Minibinder variants against an LpdD-like protein from Enterocloster

An exposed strand edge poses a particular chemical problem: its backbone offers hydrogen bonds to almost any partner strand, so specificity must come from the surrounding side chains. On this target, an LpdD-like chaperone-like domain-containing protein from Enterocloster, the edge lay between loops and a helix bearing both aromatic and charged groups.

The target sequence, possibly one domain of the protein, was: MGDRIVKGQGRTQVRLEALDTGNGICLCLTGGEAPHVGGVVLAAPRPSLTGQGNSCDLWTATVPGHKDVYLAQKAAGKLCTELQVNVSATVGIHIDGAQKQELEIIGENAMEALDEYITAVKSRRETDGGSHHTG

The starting 75-residue minibinder was: MKFKFPGVFLLSKEKDGKTRRYKVLAKVLLDDLEEVQDDIYEAIGVKDKRKVNLIIRQHLFPDGRAITLFTIEVR

Co-folded model of the target and the binder:
Amino acid sequence: MGDRIVKGQGRTQVRLEALDTGNGICLCLTGGEAPHVGGVVLAAPRPSLTGQGNSCDLWTATVPGHKDVYLAQKAAGKLCTELQVNVSATVGIHIDGAQKQELEIIGENAMEALDEYITAVKSRRETDGGSHHTG
Amino acid sequence: MKFKFPGVFLLSKEKDGKTRRYKVLAKVLLDDLEEVQDDIYEAIGVKDKRKVNLIIRQHLFPDGRAITLFTIEVR
């Protein structure tokens, strides 16, 4: 069973579910009135091309007609960069006739959920001496 | 072809029957990519987004920039 974090209420509620595989994280962001899969993102850690600090590369496939993949890119990139693990992220958030303000609130809720998740993972890794794979 | 964002470049354009294929390079902030996609779709004349296959590859920089390759097929 993985971690589950819910932020917001009503039409703009976002659910984050994540599974730590031991060598990477599978992340799923859903919400709105018809949760679905709008796209997938793979993130892999990379040293920054500027030569300083950590970053990542992303590969994204979109379901035609959906643009919620950009939230997945932001989430996967942040998670991958901060934890330096491979990340698979899926997003499926839909609201019929969504207003711009609702989309902004959804984005904020998603990133708040992600920040909470990152904090929890970092705390567990510090307690366990790093959540690496085991034989 | 005209893009509203600096740092967006058409790399290739091909047509095969009614299918059109584009590769577009964007050197922009990650936070701007959704708007950049809208601009690209407008510039290449996408009428129905459900008929577009899109693959994105990118490298993120610590300062929030991304080198992004859009591979677009309009059916």
């Amino acid at each position: 069973m993985g971690d589950r974090i819910v932020k917001g209420q009503g039409r703009t509620q976002v659910r984050l579910e994540a599974l730590d595989t031991g060598n990477g994280i599978c992340l799923c962001l859903t919400g709105g009135e018809a949760p679905h899969v709008g796209g997938v993102v793979l993130a892999a850690p990379r040293p920054s091309l500027t030569g300083q600090g950590n970053s990542c590369d992303l590969w994204t496939a979109t379901v035609p007609g959906h643009k919620d993949v950009y939230l997945a890119q932001k989430a996967a990139g942040k998670l991958c960069t901060e934890l330096q693990v491979n990340v698979s992220a899926t997003v499926g958030i839909h609201i019929d006739g969504a207003q711009k303000q609702e989309l902004e609130i959804i984005g904020e809720n998603a990133m708040e959920a992600l920040d909470e998740y990152i904090t929890a993972v970092k705390s567990r890794r510090e307690t366990d001496g790093g959540s690496h794979h085991t034989g | 072809m005209k893009f509203k964002f600096p740092g967006v470049f058409l790399l290739s354009k091909e047509k095969d029957g009614k299918t059109r294929r584009y590769k577009v390079l964007a050197k922009v902030l990650l936070d701007d990519l959704e708007e950049v996609q809208d601009d690209i779709y407008e510039a290449i004349g996408v009428k129905d987004k459900r008929k577009v296959n899109l693959i994105i590859r990118q490298h993120l920089f610590p300062d929030g920039r991304a080198i992004t390759l859009f591979t677009i097929e309009v059916r």

All structures and binding effects described here were computed, not measured.

In the starting model, binder L54, I56, Q58 and L60, on strand 3, paired through their backbones with target T62, T60, L58 and C56. The binder's first helix lay against target K67, Y70 and K74, while binder H59, F61 and P62 met the target loop spanning S48 to T50. Each candidate was made by mutating the best design so far and was compared with it.

L54N, on strand 3, was predicted to be neutral. Leucine had both hydrogen-bonded through its backbone to target T62 and rested against it. Asparagine kept only the hydrogen bond, and binder P62 gained a contact with target G53. The backbone probably mattered more here than the side chain, and leucine was retained.

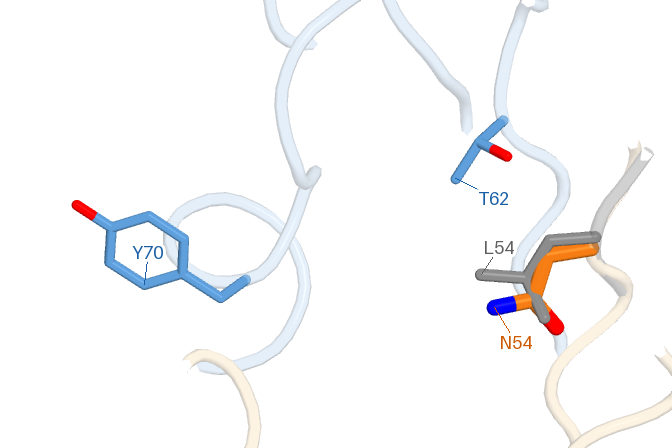
L54N is shown near target T62 and Y70, with the old side chain gray, the new one orange and target residues blue. These views use one predicted model apiece and draw its polar contacts as dashes; the discussion ignores those that don't recur across predictions.

With L33S, in the first helix, predicted affinity fell. Leucine had lain against target Y70, whereas the small, polar serine found no steady partner. The binder shifted, losing salt bridges to target K74 and K67 and a backbone hydrogen bond to target G65. New contacts with target Y70, P64 and T60 apparently did not compensate.

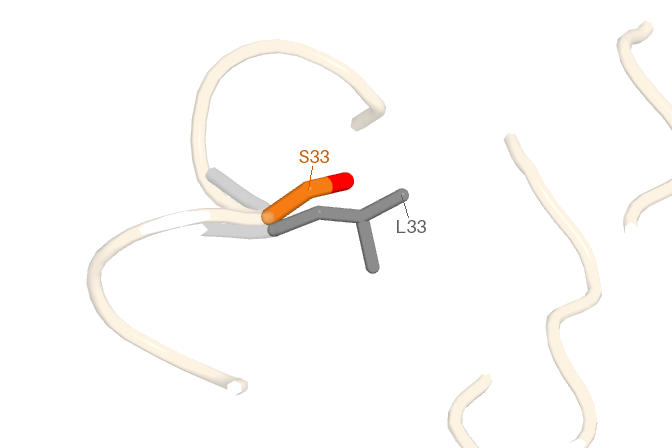
L33S is shown with the old binder laid onto the new pose.

The strand 3 mutation R57L was strongly disfavored by the calculation. Arginine had packed against target W59, and with leucine the binder could not be placed reliably. Arginine can lay its long chain and flat, charged tip over an indole ring, an interaction that leucine probably could not reproduce.

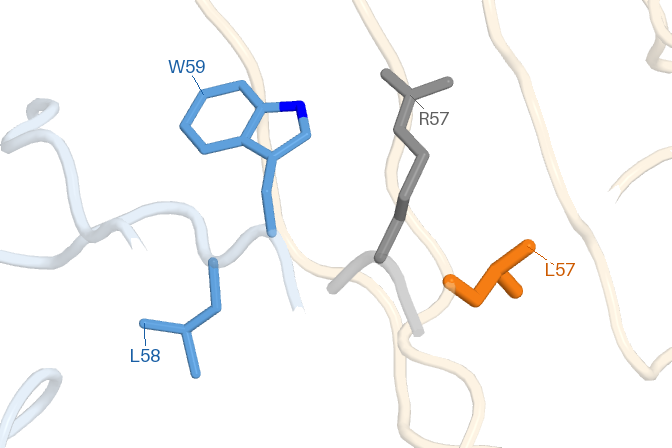
R57L is shown with target L58 and W59.

Computed binding went down sharply with H59Y, farther along the strand. Histidine had touched target S48 and L49 while hydrogen-bonding to target D57 and the L49 backbone. The candidate had no dependable binding mode, suggesting that the longer tyrosine could not satisfy both polar partners in the same space.

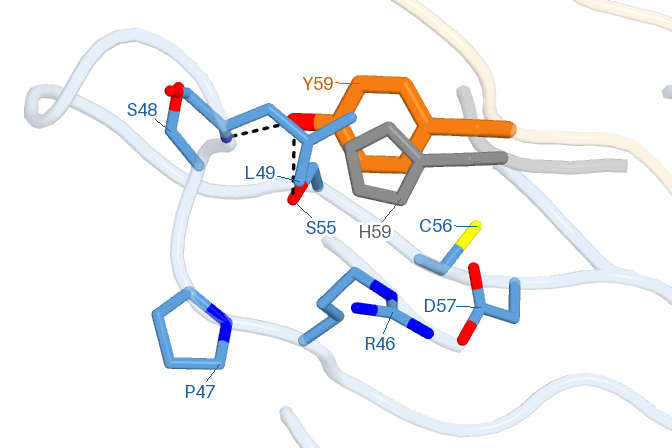
H59Y is shown among target R46 to L49 and S55 to D57.

L60V left predicted affinity about the same. Near the end of strand 3, valine preserved leucine's backbone hydrogen bonds to target S55 and C56 and its packing against target C56 and L58, and binder P62 picked up target G53. A smaller aliphatic group seemed sufficient, but the mutation was not carried forward.

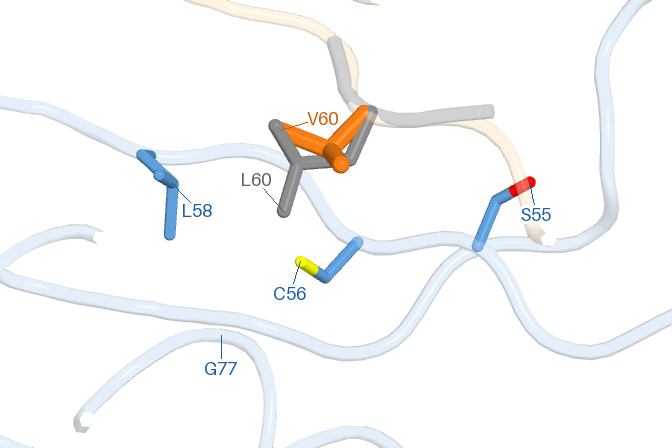
L60V is shown with target S55, C56, L58 and G77.

The R57I candidate was predicted to bind far more weakly. Replacing the arginine that had covered target W59 again left no trustworthy model of the complex. Isoleucine generally suits strands, so the likelier problem was the loss of arginine's reach or charge, as with leucine.

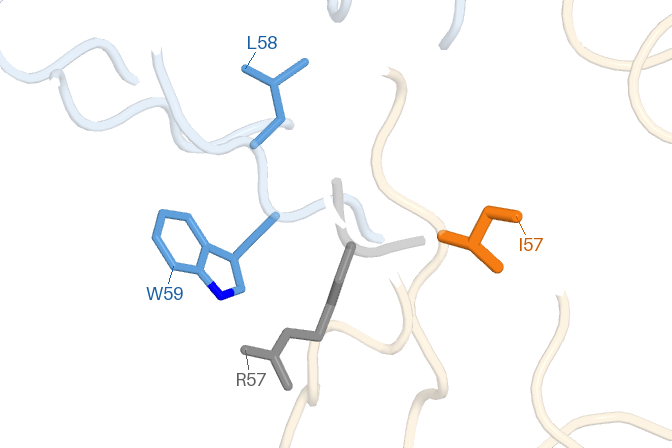
R57I is shown beside target L58 and W59.

Q37H in the first helix and K49D in a loop were together predicted to be strongly deleterious. Glutamine had packed against target Y70 and hydrogen-bonded to it. Lysine had made a backbone hydrogen bond to target G65 while sitting near the like charge of target K67. Although aspartate might seem a better electrostatic match, the binder's placement became uncertain, and neither mutation could be blamed separately.

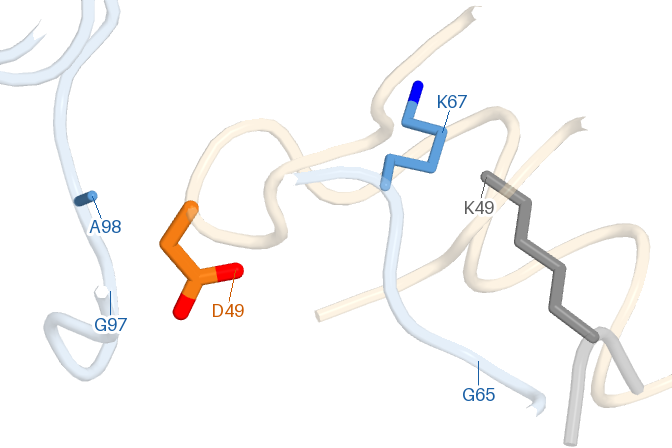
K49D is shown near target G65, K67, G97 and A98, with the variant laid onto the earlier design's pose.

Predicted affinity also fell steeply when L33V was paired with K49D. This candidate shortened both the helix side chain facing target Y70 and the loop side chain near target G65, and gave no convincing complex. Its presence in both pairs cast suspicion on K49D, but that mutation was never tested alone.

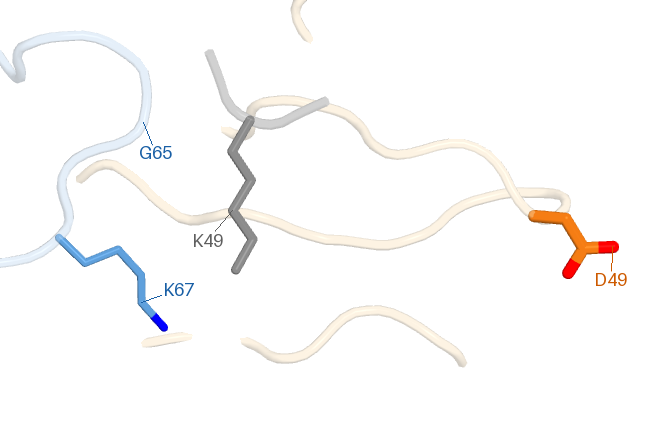
K49D is shown with target G65 and K67, the variant overlaid on the earlier design's pose.

The calculation strongly disfavored L33F. Phenylalanine might in principle have stacked on target Y70, where leucine had packed, yet no reliable arrangement emerged. Its larger, rigid ring may not have fitted between the binder and target helices.

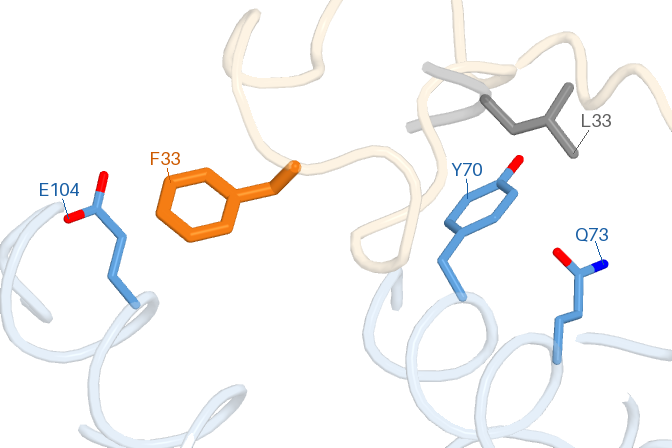
L33F is shown near target Y70, Q73 and E104, with the variant laid onto the earlier design's pose.

For L60F, computed binding went far down. Leucine had nestled against target C56 and L58, and the aromatic replacement left the binder without a well-defined position. Since valine had been tolerated, excess bulk beside the paired backbones was a plausible cause.

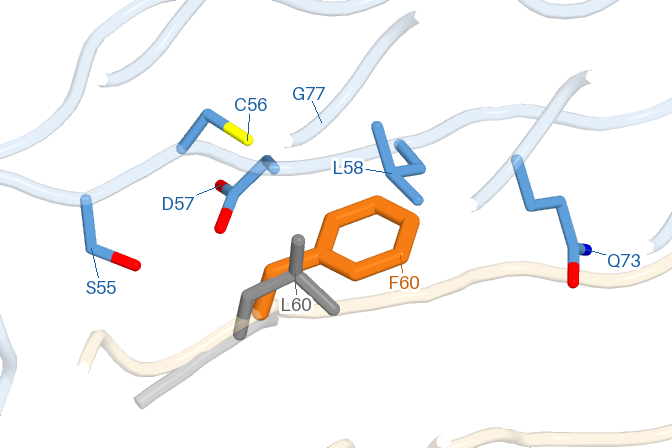
L60F is shown with target S55 to L58, Q73 and G77, the variant overlaid on the earlier design's pose.

L33W was predicted to be strongly deleterious. With tryptophan replacing the leucine next to target Y70, the complex could not be modelled with confidence. Taken with serine and phenylalanine, this suggested that the position needed a nonpolar group of moderate size, and that overfilling it cost more than underfilling it.

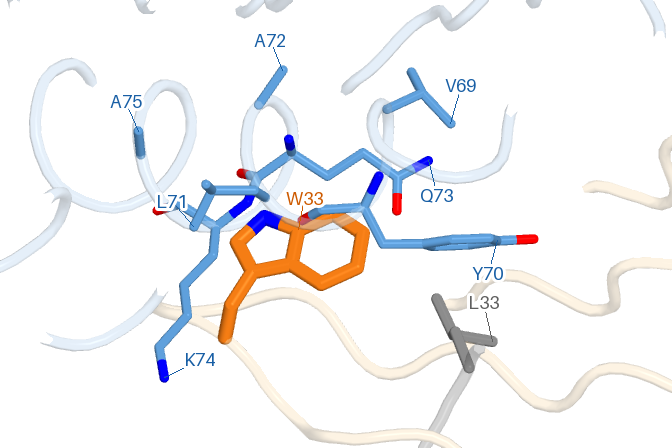
L33W is shown against target V69 to A75, with the variant laid onto the earlier design's pose.

The candidate carrying V52L, early in strand 3, was predicted to bind more weakly. Both side chains only grazed target P64, but binder L54 lost its packing against target T62. That loss alone was a poor explanation, since L54N had tolerated it. Valine's greater preference for strands may have helped hold the local shape.

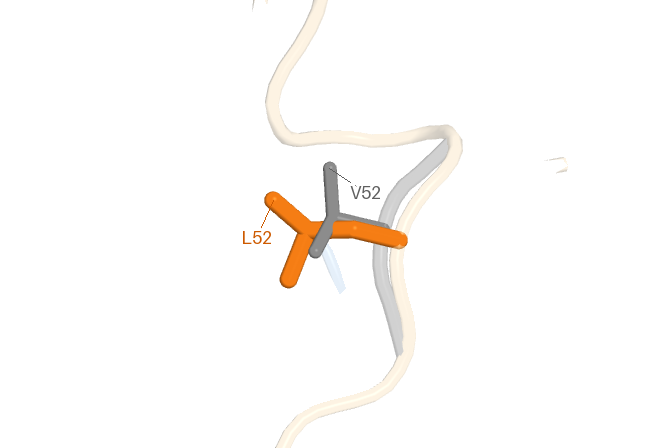
V52L is shown with no target residue close enough to be drawn.

Combining E34Y in the first helix with L60F lowered predicted affinity greatly. Glutamate had lain against target K67 and Y70 and formed a salt bridge with the lysine, which tyrosine could not supply. No credible binding mode remained. Because L60F alone had done similar damage, the candidate said little about E34Y, and the starting design was still the best so far.

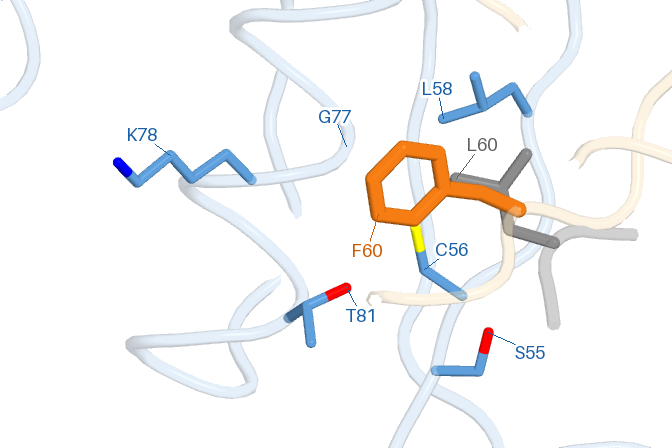
L60F is shown with target S55, C56, L58, G77, K78 and T81.

Q58T, on strand 3, was favored by the calculation and gave the new best design so far. Threonine kept the backbone hydrogen bond and packing with target L58 but gave up glutamine's hydrogen bond to target Q73. Binder P62 moved from target S48 to G53 and N54, binder D31 lost its salt bridge to target K74, and binder L60 left target L58. These exchanges did not clearly explain the gain. Threonine, branched at its beta carbon, may have steadied the pairing strand.

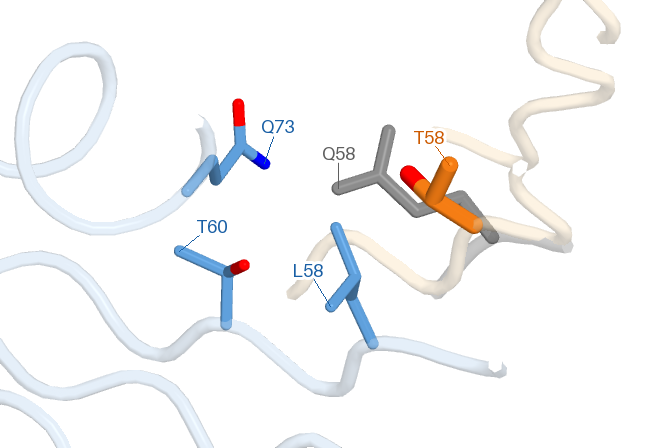
Q58T is shown with target L58, T60 and Q73.

On that background, the loop mutation K49N sent computed binding sharply down. Asparagine removed the positive charge near target K67, yet the binder no longer had a dependable placement. Relieving repulsion was evidently not enough. Like the aspartate tried earlier, asparagine is short and may have altered the loop's conformation.

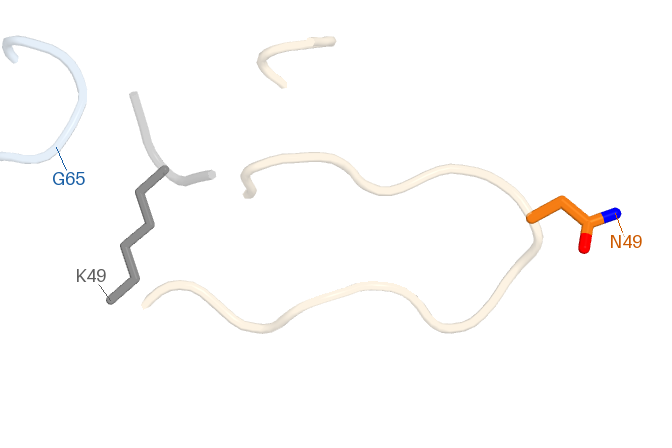
K49N is shown near target G65, with the variant laid onto the earlier design's pose.

With L60N, the binder was predicted to bind much more weakly. In the best design so far, this leucine touched target C56 and G77 and paired with the C56 backbone. Asparagine yielded no reliable complex despite its similar size, probably because its amide was poorly suited to a nonpolar contact.

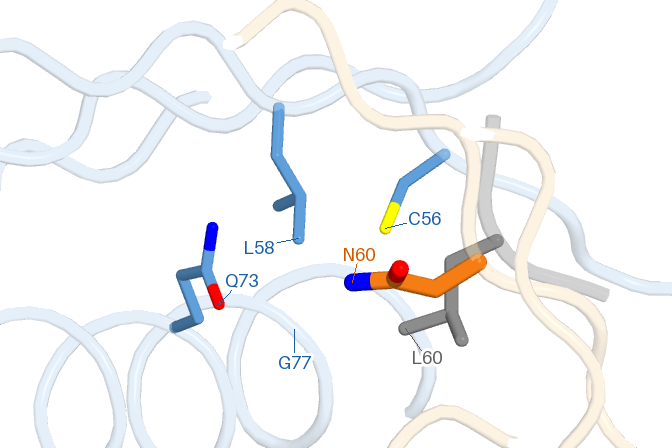
L60N is shown with target C56, L58, Q73 and G77, the variant overlaid on the earlier design's pose.

Predicted affinity rose with I55L, which was carried forward alongside Q58T. Both isomers rested on target A61 from strand 3, so the contacts did not explain the difference. Leucine may simply have fitted better over the small alanine, and the result cautioned against treating beta branching as a rule for the whole strand.

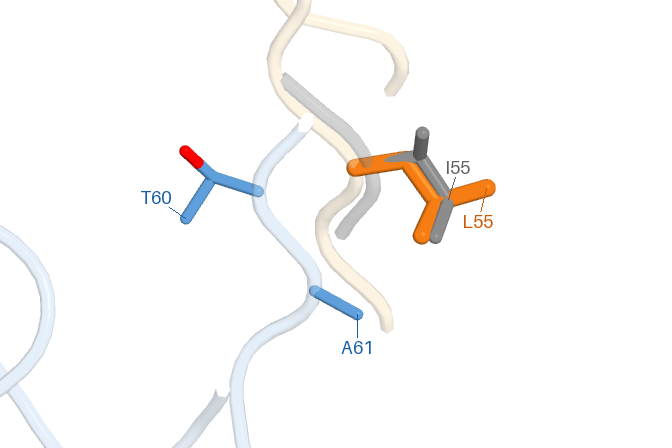
I55L is shown beside target T60 and A61.

K49E in the loop and T68S on strand 4 were together predicted to be beneficial, and both were kept. Glutamate retained the backbone hydrogen bond to target G65 and removed the like charge near target K67, without forming a steady salt bridge. Binder position 68 had no lasting target contact before or after. Glutamate may have eased repulsion while keeping length that asparagine and aspartate lacked, but an effect of T68S within the binder could not be excluded, so the credit belonged to the pair.

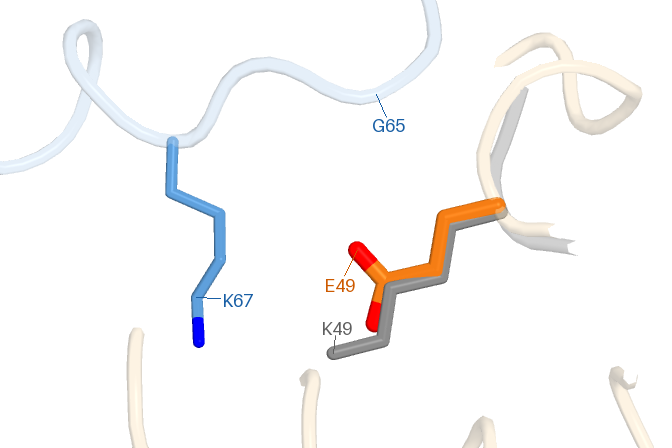
K49E is shown with target G65 and K67.

Computed binding was essentially unchanged by E34M, and the mutation was not kept. Methionine preserved the helix's packing against target K67 and Y70 but lost the salt bridge to K67, which binder E49 took up instead. A salt bridge between binder R57 and target D57, present in the best design so far, also disappeared. The loop glutamate may have compensated for the missing helix charge.

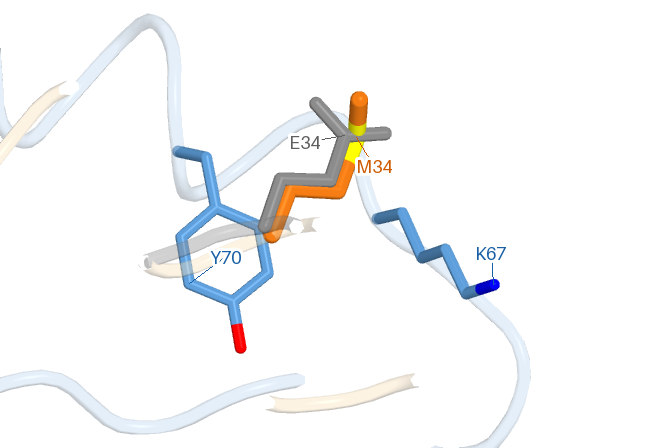
E34M is shown against target K67 and Y70.

The best design overall carried K49E, I55L, Q58T and T68S. It had a confidently modelled interface and was predicted to bind far more tightly than the start.

Its sequence was: MKFKFPGVFLLSKEKDGKTRRYKVLAKVLLDDLEEVQDDIYEAIGVKDERKVNLLIRTHLFPDGRAISLFTIEVR

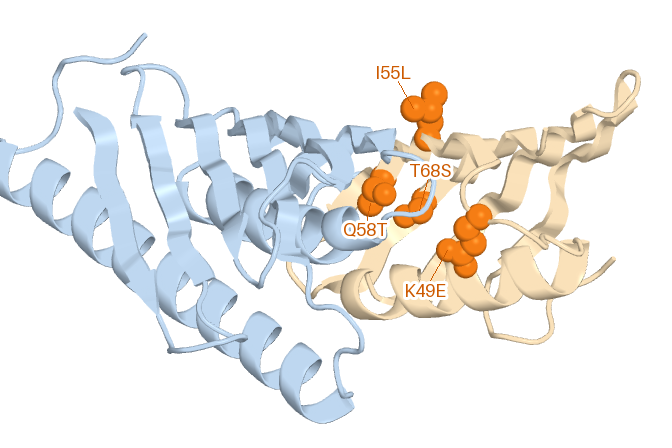
The whole final complex is shown with the target pale blue, the binder pale orange and the side chains that differ from the start as orange spheres.

Overall, the predictions favored a binder whose positions 54, 56, 58 and 60 paired with the backbone of target T62, T60, L58 and C56. Along that binder strand they preferred valine to leucine at 52, leucine to isoleucine at 55 and threonine to glutamine at 58, while 54 accepted either leucine or asparagine. They strongly favored keeping binder R57 against target W59 and D57, and binder H59 between target D57 and the L49 backbone. Binder position 60 called for a compact aliphatic group, leucine or valine.

Against the target helix, the favored arrangement placed binder L33 and Q37 on target Y70, with acidic binder residues at 34 and 38 near target K67, although positions 37 and 38 were never varied alone. Glutamate was favored at binder position 49 in company with T68S, and on that background methionine could stand in at 34. The binder changes that the predictions argued against were aromatic rings or small polar groups at 33 and 60, branched aliphatic groups at 57, tyrosine at 59, and asparagine, possibly also aspartate, at 49.